Our starting design is a nanobody of 116 residues, modelled against the strands and loops of the beta-barrel protein YwiB. Every structure and outcome here comes from computer prediction, and no binding has been measured.

The target sequence: MPDKRSVTVSFQSWQQEGAQQSILSGELYKLRSGWTLIYREPPDENGIETINTLFVHENEIRLRRRGTIFLEQSFREGATLPGKMETPYGSHDVEALTSLLEIELSDSGGVIEWKYDLLMQDQEVGSFHVRLDIQEEQAG

The starting binder: QLQLVESGGGLVQAGGSLRLSCTASGSAIMMGWFRQGPGKEREFVAVINLIDGSTYYVDSVKGRFTISRDNAKNTLYLQMNSLKSEDTAVYYCAAVATKFNIYEYWGKGTRVTVSS

Predicted complex (target, then binder):
Amino acid sequence: MPDKRSVTVSFQSWQQEGAQQSILSGELYKLRSGWTLIYREPPDENGIETINTLFVHENEIRLRRRGTIFLEQSFREGATLPGKMETPYGSHDVEALTSLLEIELSDSGGVIEWKYDLLMQDQEVGSFHVRLDIQEEQAG
Amino acid sequence: QLQLVESGGGLVQAGGSLRLSCTASGSAIMMGWFRQGPGKEREFVAVINLIDGSTYYVDSVKGRFTISRDNAKNTLYLQMNSLKSEDTAVYYCAAVATKFNIYEYWGKGTRVTVSS
């Protein structure tokens, strides 16, 4: 049986113009060969929640982001990997060139931090630096 | 957070023209228009891919509507010619942006009424 834990996820994202931080609710699952982290962003103005599922392995993560935008994208330090994005305007092929990936997880949480450039049609369309601080929630 | 503000809606007789504007407070990778007619679901109208400038339109508006962008003003336009009563709708500007994460943003809409 997968070992499931309720966690708090501190999400930080940096770009040229500043930083964003959020405290989110999530679940951490320990698997035989890695982890799965689920974390939820609050509903937007139309009531749509975004659910992020992060599949974590030793040297690679795969993000599945589902809400008004769908994204499935893998990241491996030093690699450019293909991904798929769906928007109200259709389905789009993307790539992520990852310059940093640090994973430090245990049964009670830890840190996942990565930096990447998102490419579409061979052009950079965004540059991202994301850090997740994951902490097991204590029973109240 | 990206803000989108539409303008240019109004009442127009069939066969007439309107130009809608949408001003964005920041950068986007795609921008376009959706519309919602009375009692209908929101439907796609037109999009411009801001990476390469390509455009796409729903078939019912091809040849009548033109999407364009003013690079200097960060403003998206929808020129609507040969308007029909079935074009009556609230028109929404929508954008896909890549600030801090990948998000979709919507304006509050501008009403277009086409009278016979």

Residues are numbered sequentially along each chain, not by an antibody scheme. The binder's Met30, Phe34, Phe44, Val47 and Val96 gather around Tyr89, on a target loop. Binder Ile51 rests against the target's Met120, Gln123 and Val125. Further along the binder, Thr98 hydrogen-bonds to the backbone of target Val125, and Ile102 lies among the target's Ile69, Leu71, Met85 and Leu118. Each step mutates the best binder so far, which we call the reference.

How does a variant with Tyr56Arg and Ala94Asp compare with the starting design in affinity? It is predicted to outperform it. Tyr56 has no steady partner, whereas Arg56 hydrogen-bonds to the backbone of target Tyr89. Asp94 trades alanine's backbone hydrogen bond for a side-chain one to that same tyrosine, and lies against it. Holding Tyr89 from two positions plausibly helps, though we cannot divide the credit. Both mutations enter the reference.

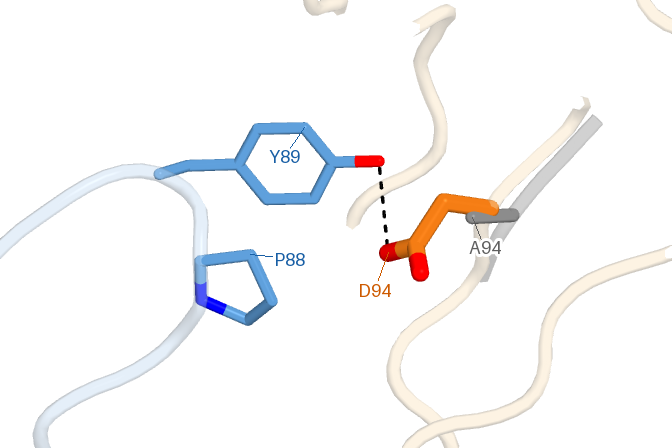
Ala94Asp is shown with the old side chain in gray, the new one in orange, and target Pro88 and Tyr89 in blue. Only one of the repeated predictions is pictured each time, with dashes for its possible hydrogen bonds; some don't hold up in repeat predictions, and the text doesn't count them.

Do Met31Gly and Arg56Tyr improve complementarity at the interface? No, predicted binding worsens, and the reference stands. Restoring tyrosine removes the hydrogen bond to the backbone of target Tyr89. Position 31 only grazes that residue either way, although glycine could loosen the binder's own structure.

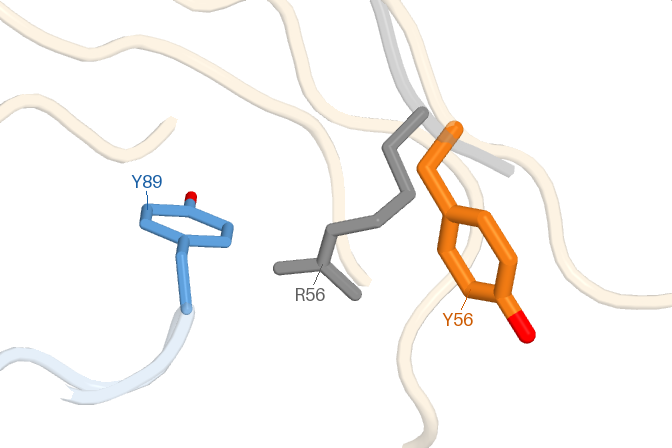
Arg56Tyr is shown with target Tyr89.

Might a variant with Arg56Tyr, Phe100Tyr and Tyr103Arg bind more poorly? No; it is expected to bind better, and all three are carried forward. Position 103 leaves target Glu41 and, as arginine, forms salt bridges with target Asp44 and Glu45. Meanwhile position 56 loses its hydrogen bond, and Tyr100 keeps only Gln15 of the broad target patch that phenylalanine covers. Matching a positive charge to an acidic loop may outweigh these losses.

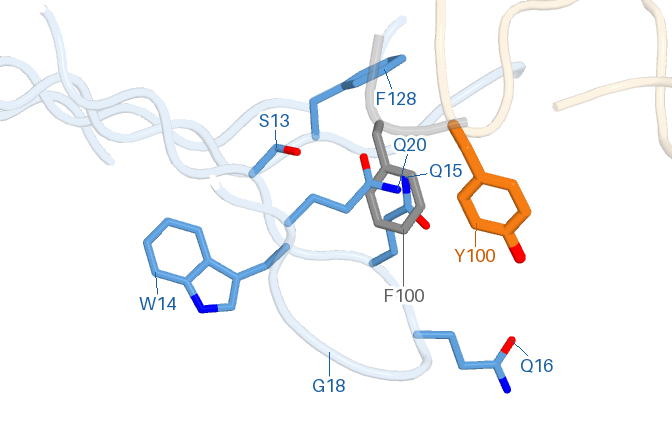
Phe100Tyr is shown with target Ser13, Trp14, Gln15 and Gln20.

Is this binder improved by Ile51Leu and Thr98Ala? It appears not; modelled binding is far worse, so neither is kept. Leu51 retains isoleucine's partners and adds a backbone hydrogen bond to target Gln123. Ala98 touches target Phe128 but gives up Met85, Leu118 and Val125. Threonine offers both a methyl group for that nonpolar patch and a hydroxyl for the Val125 backbone, making its loss the likelier cause.

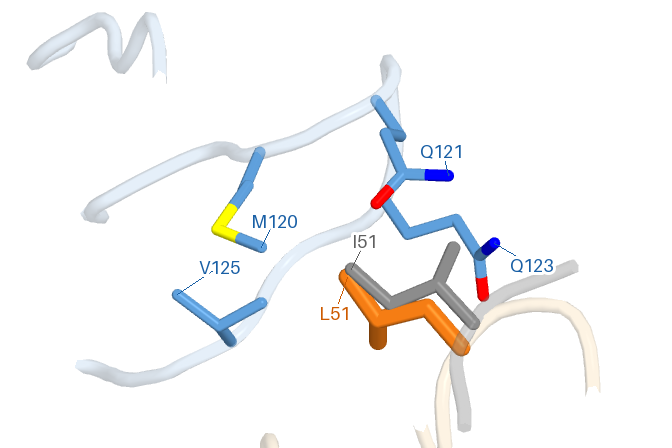
Ile51Leu is shown with target Met120, Gln121, Gln123 and Val125.

Would you say Met30Tyr, Ile51Leu and Arg103Gly favour or disfavour binding? They strongly disfavour it in the prediction, and the reference holds. Tyr30 gains a hydrogen bond to target His92, and Leu51 again bonds through its backbone to target Gln123. Glycine, however, has no side chain to pair with the target's Asp44 and Glu45, and the gains may not repay those salt bridges.

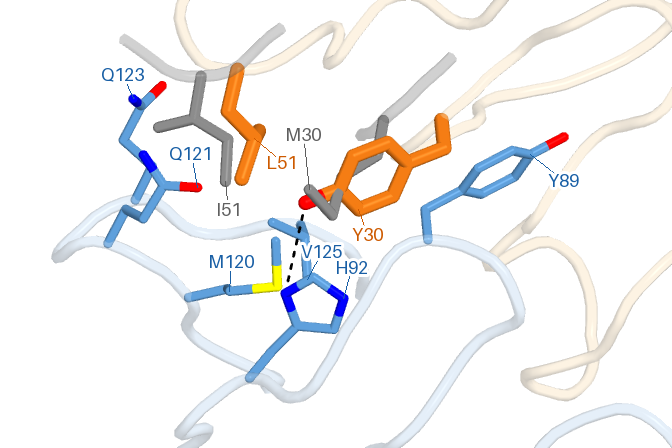
Ile51Leu and Met30Tyr are shown with target Tyr89, His92, Met120 and Gln123.

How would binding shift if the binder took on Ile51Asn and Asn101Phe? It is predicted to weaken greatly, so we keep neither. Polar Asn51 loses isoleucine's contact with target Met120, and the binder's nearby Asn49 and Asp52 lose their hydrogen bonds to target Gln121. Phe101 touches the target's Phe11, Gln20 and Arg65, but its ring cannot replace asparagine's hydrogen bond to Arg65.

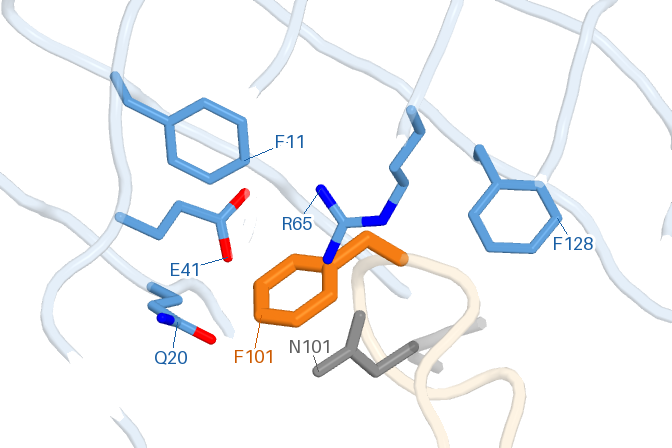
Asn101Phe is shown with target Phe11, Gln20 and Arg65.

How does a variant with Val96Leu, Thr98Ala and Asn101Gly measure up to the reference? Its predicted affinity falls far short, and it is set aside. Leu96 keeps target Thr87 but loses Ile69 and Tyr89. Ala98 and Gly101 only skim the surface, without the hydrogen bonds to target Val125 and Arg65. All three positions lose something, so any could be responsible.

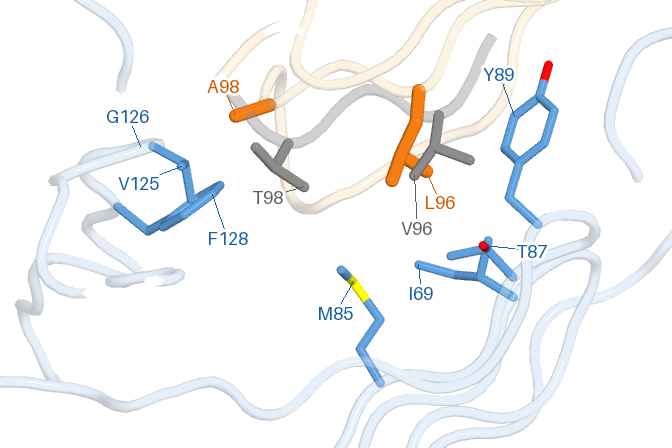
Thr98Ala and Val96Leu are shown with target Ile69, Met85, Thr87, Tyr89 and Val125.

Do Ile102Ser and Arg103Asn make the surfaces fit better? No, computed binding worsens sharply, and the reference is unchanged. Ile102 nestles against the target's Ile69, Leu118 and Phe128, whereas serine makes only a backbone hydrogen bond to target Arg65. Asn103 swaps the salt bridges for hydrogen bonds to target Arg65 and Thr68. These bonds seem a poor exchange for nonpolar burial and paired charges.

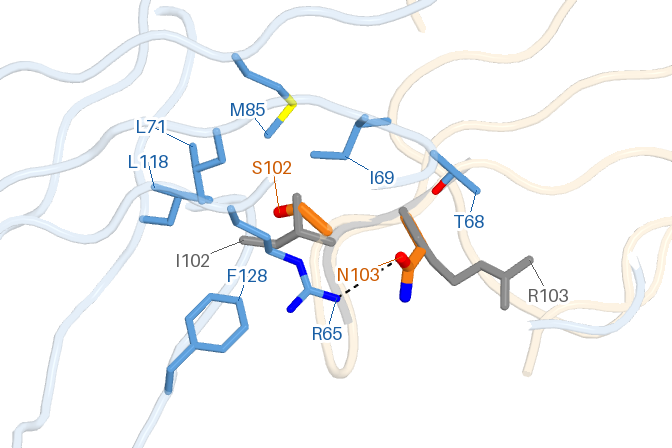
Ile102Ser and Arg103Asn are shown with target Arg65, Thr68, Ile69, Leu118 and Phe128.

Might Asp94Ala and Arg103Asp give poorer binding? Yes, much poorer binding is expected, and both are dropped. Ala94 returns to a backbone hydrogen bond alone with target Tyr89. Asp103 finds a salt bridge with target Arg65 but leaves Asp44 and Glu45, which presumably repel it. A salt bridge somewhere else does not necessarily make up the difference.

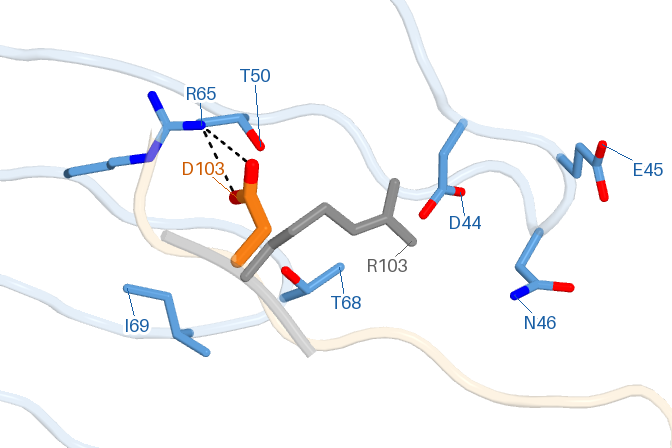
Arg103Asp is shown with target Asp44, Glu45 and Arg65.

Is the binder improved by Asp94Ile and Val96Ile? Apparently not; predicted binding worsens, and the reference stays. Ile96 touches the same target residues as valine. Ile94 still leans on target Tyr89 but cannot hydrogen-bond through its side chain. That loss may matter, even though binder Glu104 picks up a bond to the tyrosine.

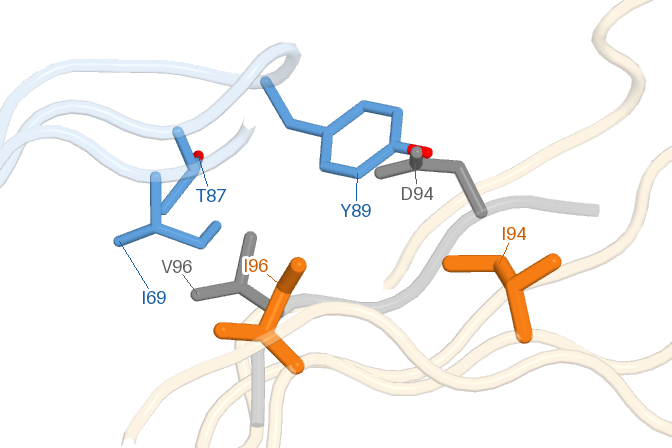
Val96Ile and Asp94Ile are shown with target Ile69, Thr87 and Tyr89.

Do Asn101Ile and Ile102Leu work for binding or against it? Heavily against it, by the prediction, so neither is retained. Ile101 touches target Phe11 and Arg65 but forfeits the side-chain hydrogen bond. Leu102 keeps target Ile69 and gains a backbone bond to Arg65, while shifting from Leu118 and Phe128 to Leu71 and Met85. Leucine and isoleucine are the same size, so branching may matter here.

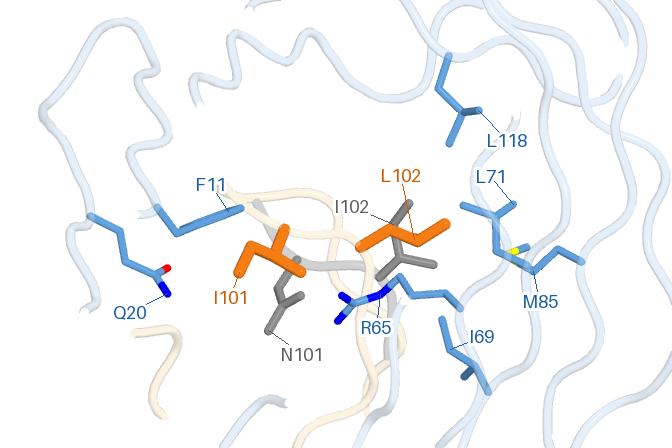
Ile102Leu and Asn101Ile are shown with target Phe11, Arg65, Ile69, Leu71 and Met85.

What would happen to binding with Asp52Ser and Asn101Leu? It is expected to weaken a great deal, and we keep the reference. The shorter Ser52 loses the hydrogen bond to target Gln121, as does binder Asn49. Leu101 exchanges the bond to target Arg65 for contact with Phe11. Once more, a nonpolar residue at 101 accompanies a large decline.

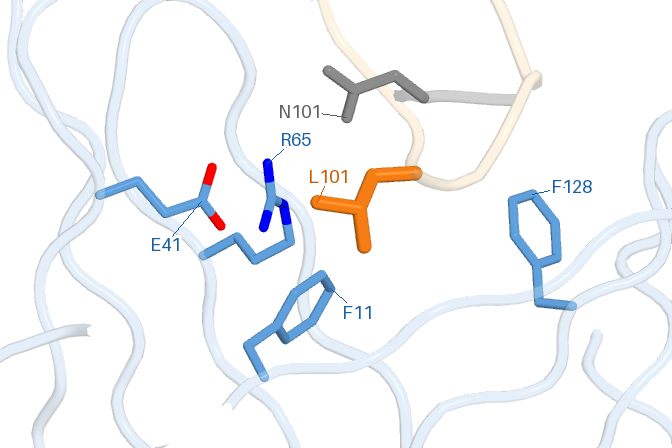
Asn101Leu is shown with target Phe11, Glu41, Arg65 and Phe128.

Where does a variant with Gly32Gln and Ile102Phe stand against the reference? It falls far short in predicted affinity and is discarded. The binder cannot be placed reliably on the target, so there are no new contacts to explain the result. Gly32 sits near target Tyr89 and Ile102 against target Leu118 and Phe128; crowding by larger side chains is possible, but only a guess.

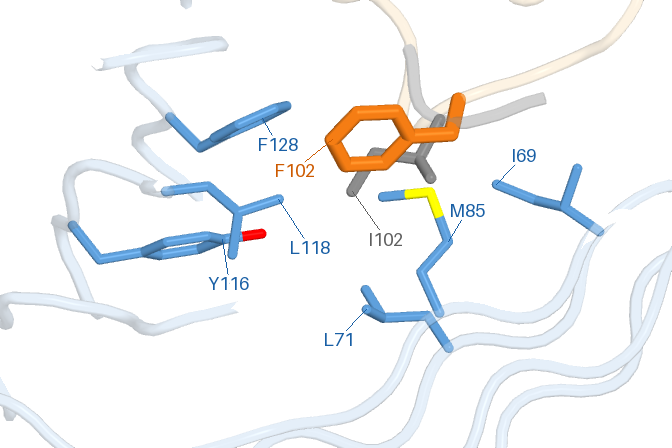
Ile102Phe is shown with target Ile69, Tyr116, Leu118 and Phe128.

Do Tyr56Arg and Glu104Thr improve complementarity with the target? Yes, predicted binding improves, and both join the reference. Arg56 restores the hydrogen bond to the backbone of target Tyr89, a plausible source of the gain. Thr104 keeps glutamate's backbone bond to target Thr68 and its contacts with Ile69 and Pro88, so the contacts do not reveal whether it contributes.

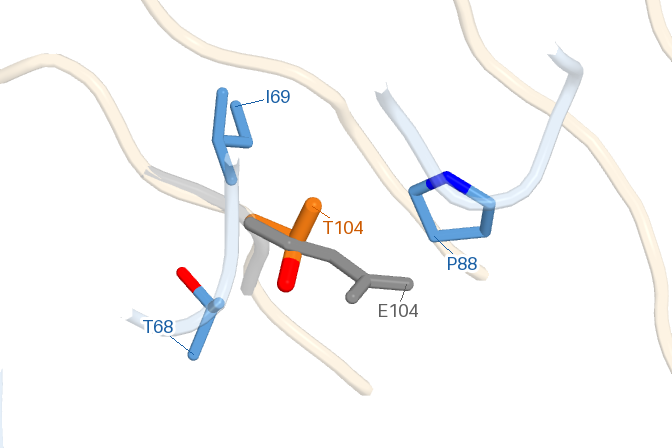
Glu104Thr is shown with target Thr68, Ile69 and Pro88.

Should we expect weaker binding from Thr98Arg and Thr104Ile? Yes, far weaker binding is predicted, and neither is adopted. Arg98 hydrogen-bonds to the backbone of target Glu124 instead of Val125, and leaves Met85 and Leu118. A long, charged side chain probably suits that nonpolar patch badly. Ile104 keeps target Thr68 and Pro88 but loses Ile69.

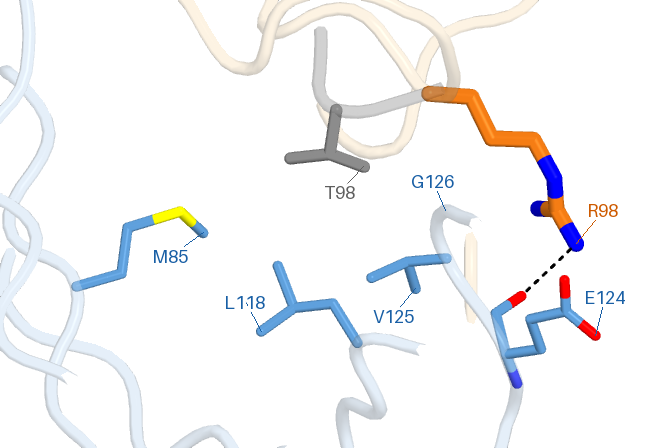
Thr98Arg is shown with target Met85, Leu118, Glu124 and Val125.

Is the design improved by Ile29Met and Gly32Ala? It seems not; computed binding is much worse, and the reference remains. Met29 adds target Met85 to its partners, while binder Thr98 loses that contact and binder Ile51 loses target Met120 and Gln121. Ala32 touches target Tyr89 but lacks glycine's backbone hydrogen bond to it. The added length and bulk may displace neighbours that already fit.

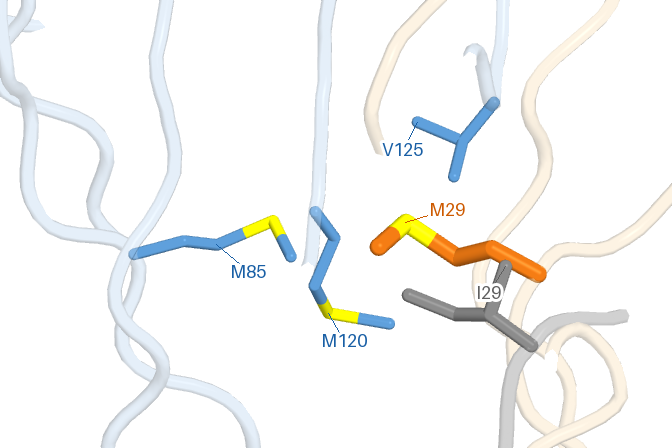
Ile29Met is shown with target Met85, Met120 and Val125.

The best design overall is therefore the one from the Tyr56Arg and Glu104Thr step, which also carries Ala94Asp, Phe100Tyr and Tyr103Arg. It is predicted to bind far better than the start, and its interface is modelled with confidence.

Its sequence: QLQLVESGGGLVQAGGSLRLSCTASGSAIMMGWFRQGPGKEREFVAVINLIDGSTRYVDSVKGRFTISRDNAKNTLYLQMNSLKSEDTAVYYCDAVATKYNIRTYWGKGTRVTVSS

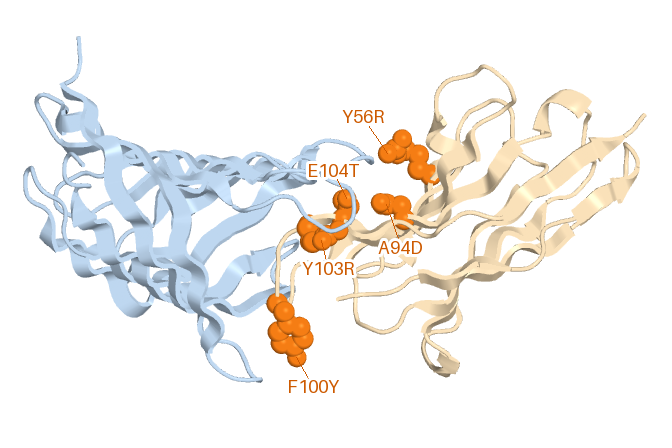
The whole final complex is shown with the target in pale blue, the binder in pale orange, and side chains that differ from the start as orange spheres.

So what does YwiB want from a binder? No step tests a mutation alone, so these preferences are inferences. The predictions favour enclosing target Tyr89 with the binder's nonpolar Met30, Phe34, Phe44, Val47 and Val96, with hydrogen bonds from Gly32, Asp94 and Arg56. That arginine looks helpful rather than essential, since one step improves while losing it. They also favour a positive charge at binder position 103, facing target Asp44 and Glu45.

Against the target's nonpolar strands, the predictions favour compact, branched binder residues: isoleucine at 29, 51 and 102, and threonine at 98, whose hydroxyl reaches the backbone of target Val125. Polar partners appear to belong alongside, with binder Asn49 and Asp52 meeting target Gln121, and binder Asn101 meeting target Arg65. The combinations they disfavour enlarge binder position 32, remove or reverse the charge at 103, make 101 nonpolar, or replace Thr98 or Ile102, even when new contacts appear elsewhere.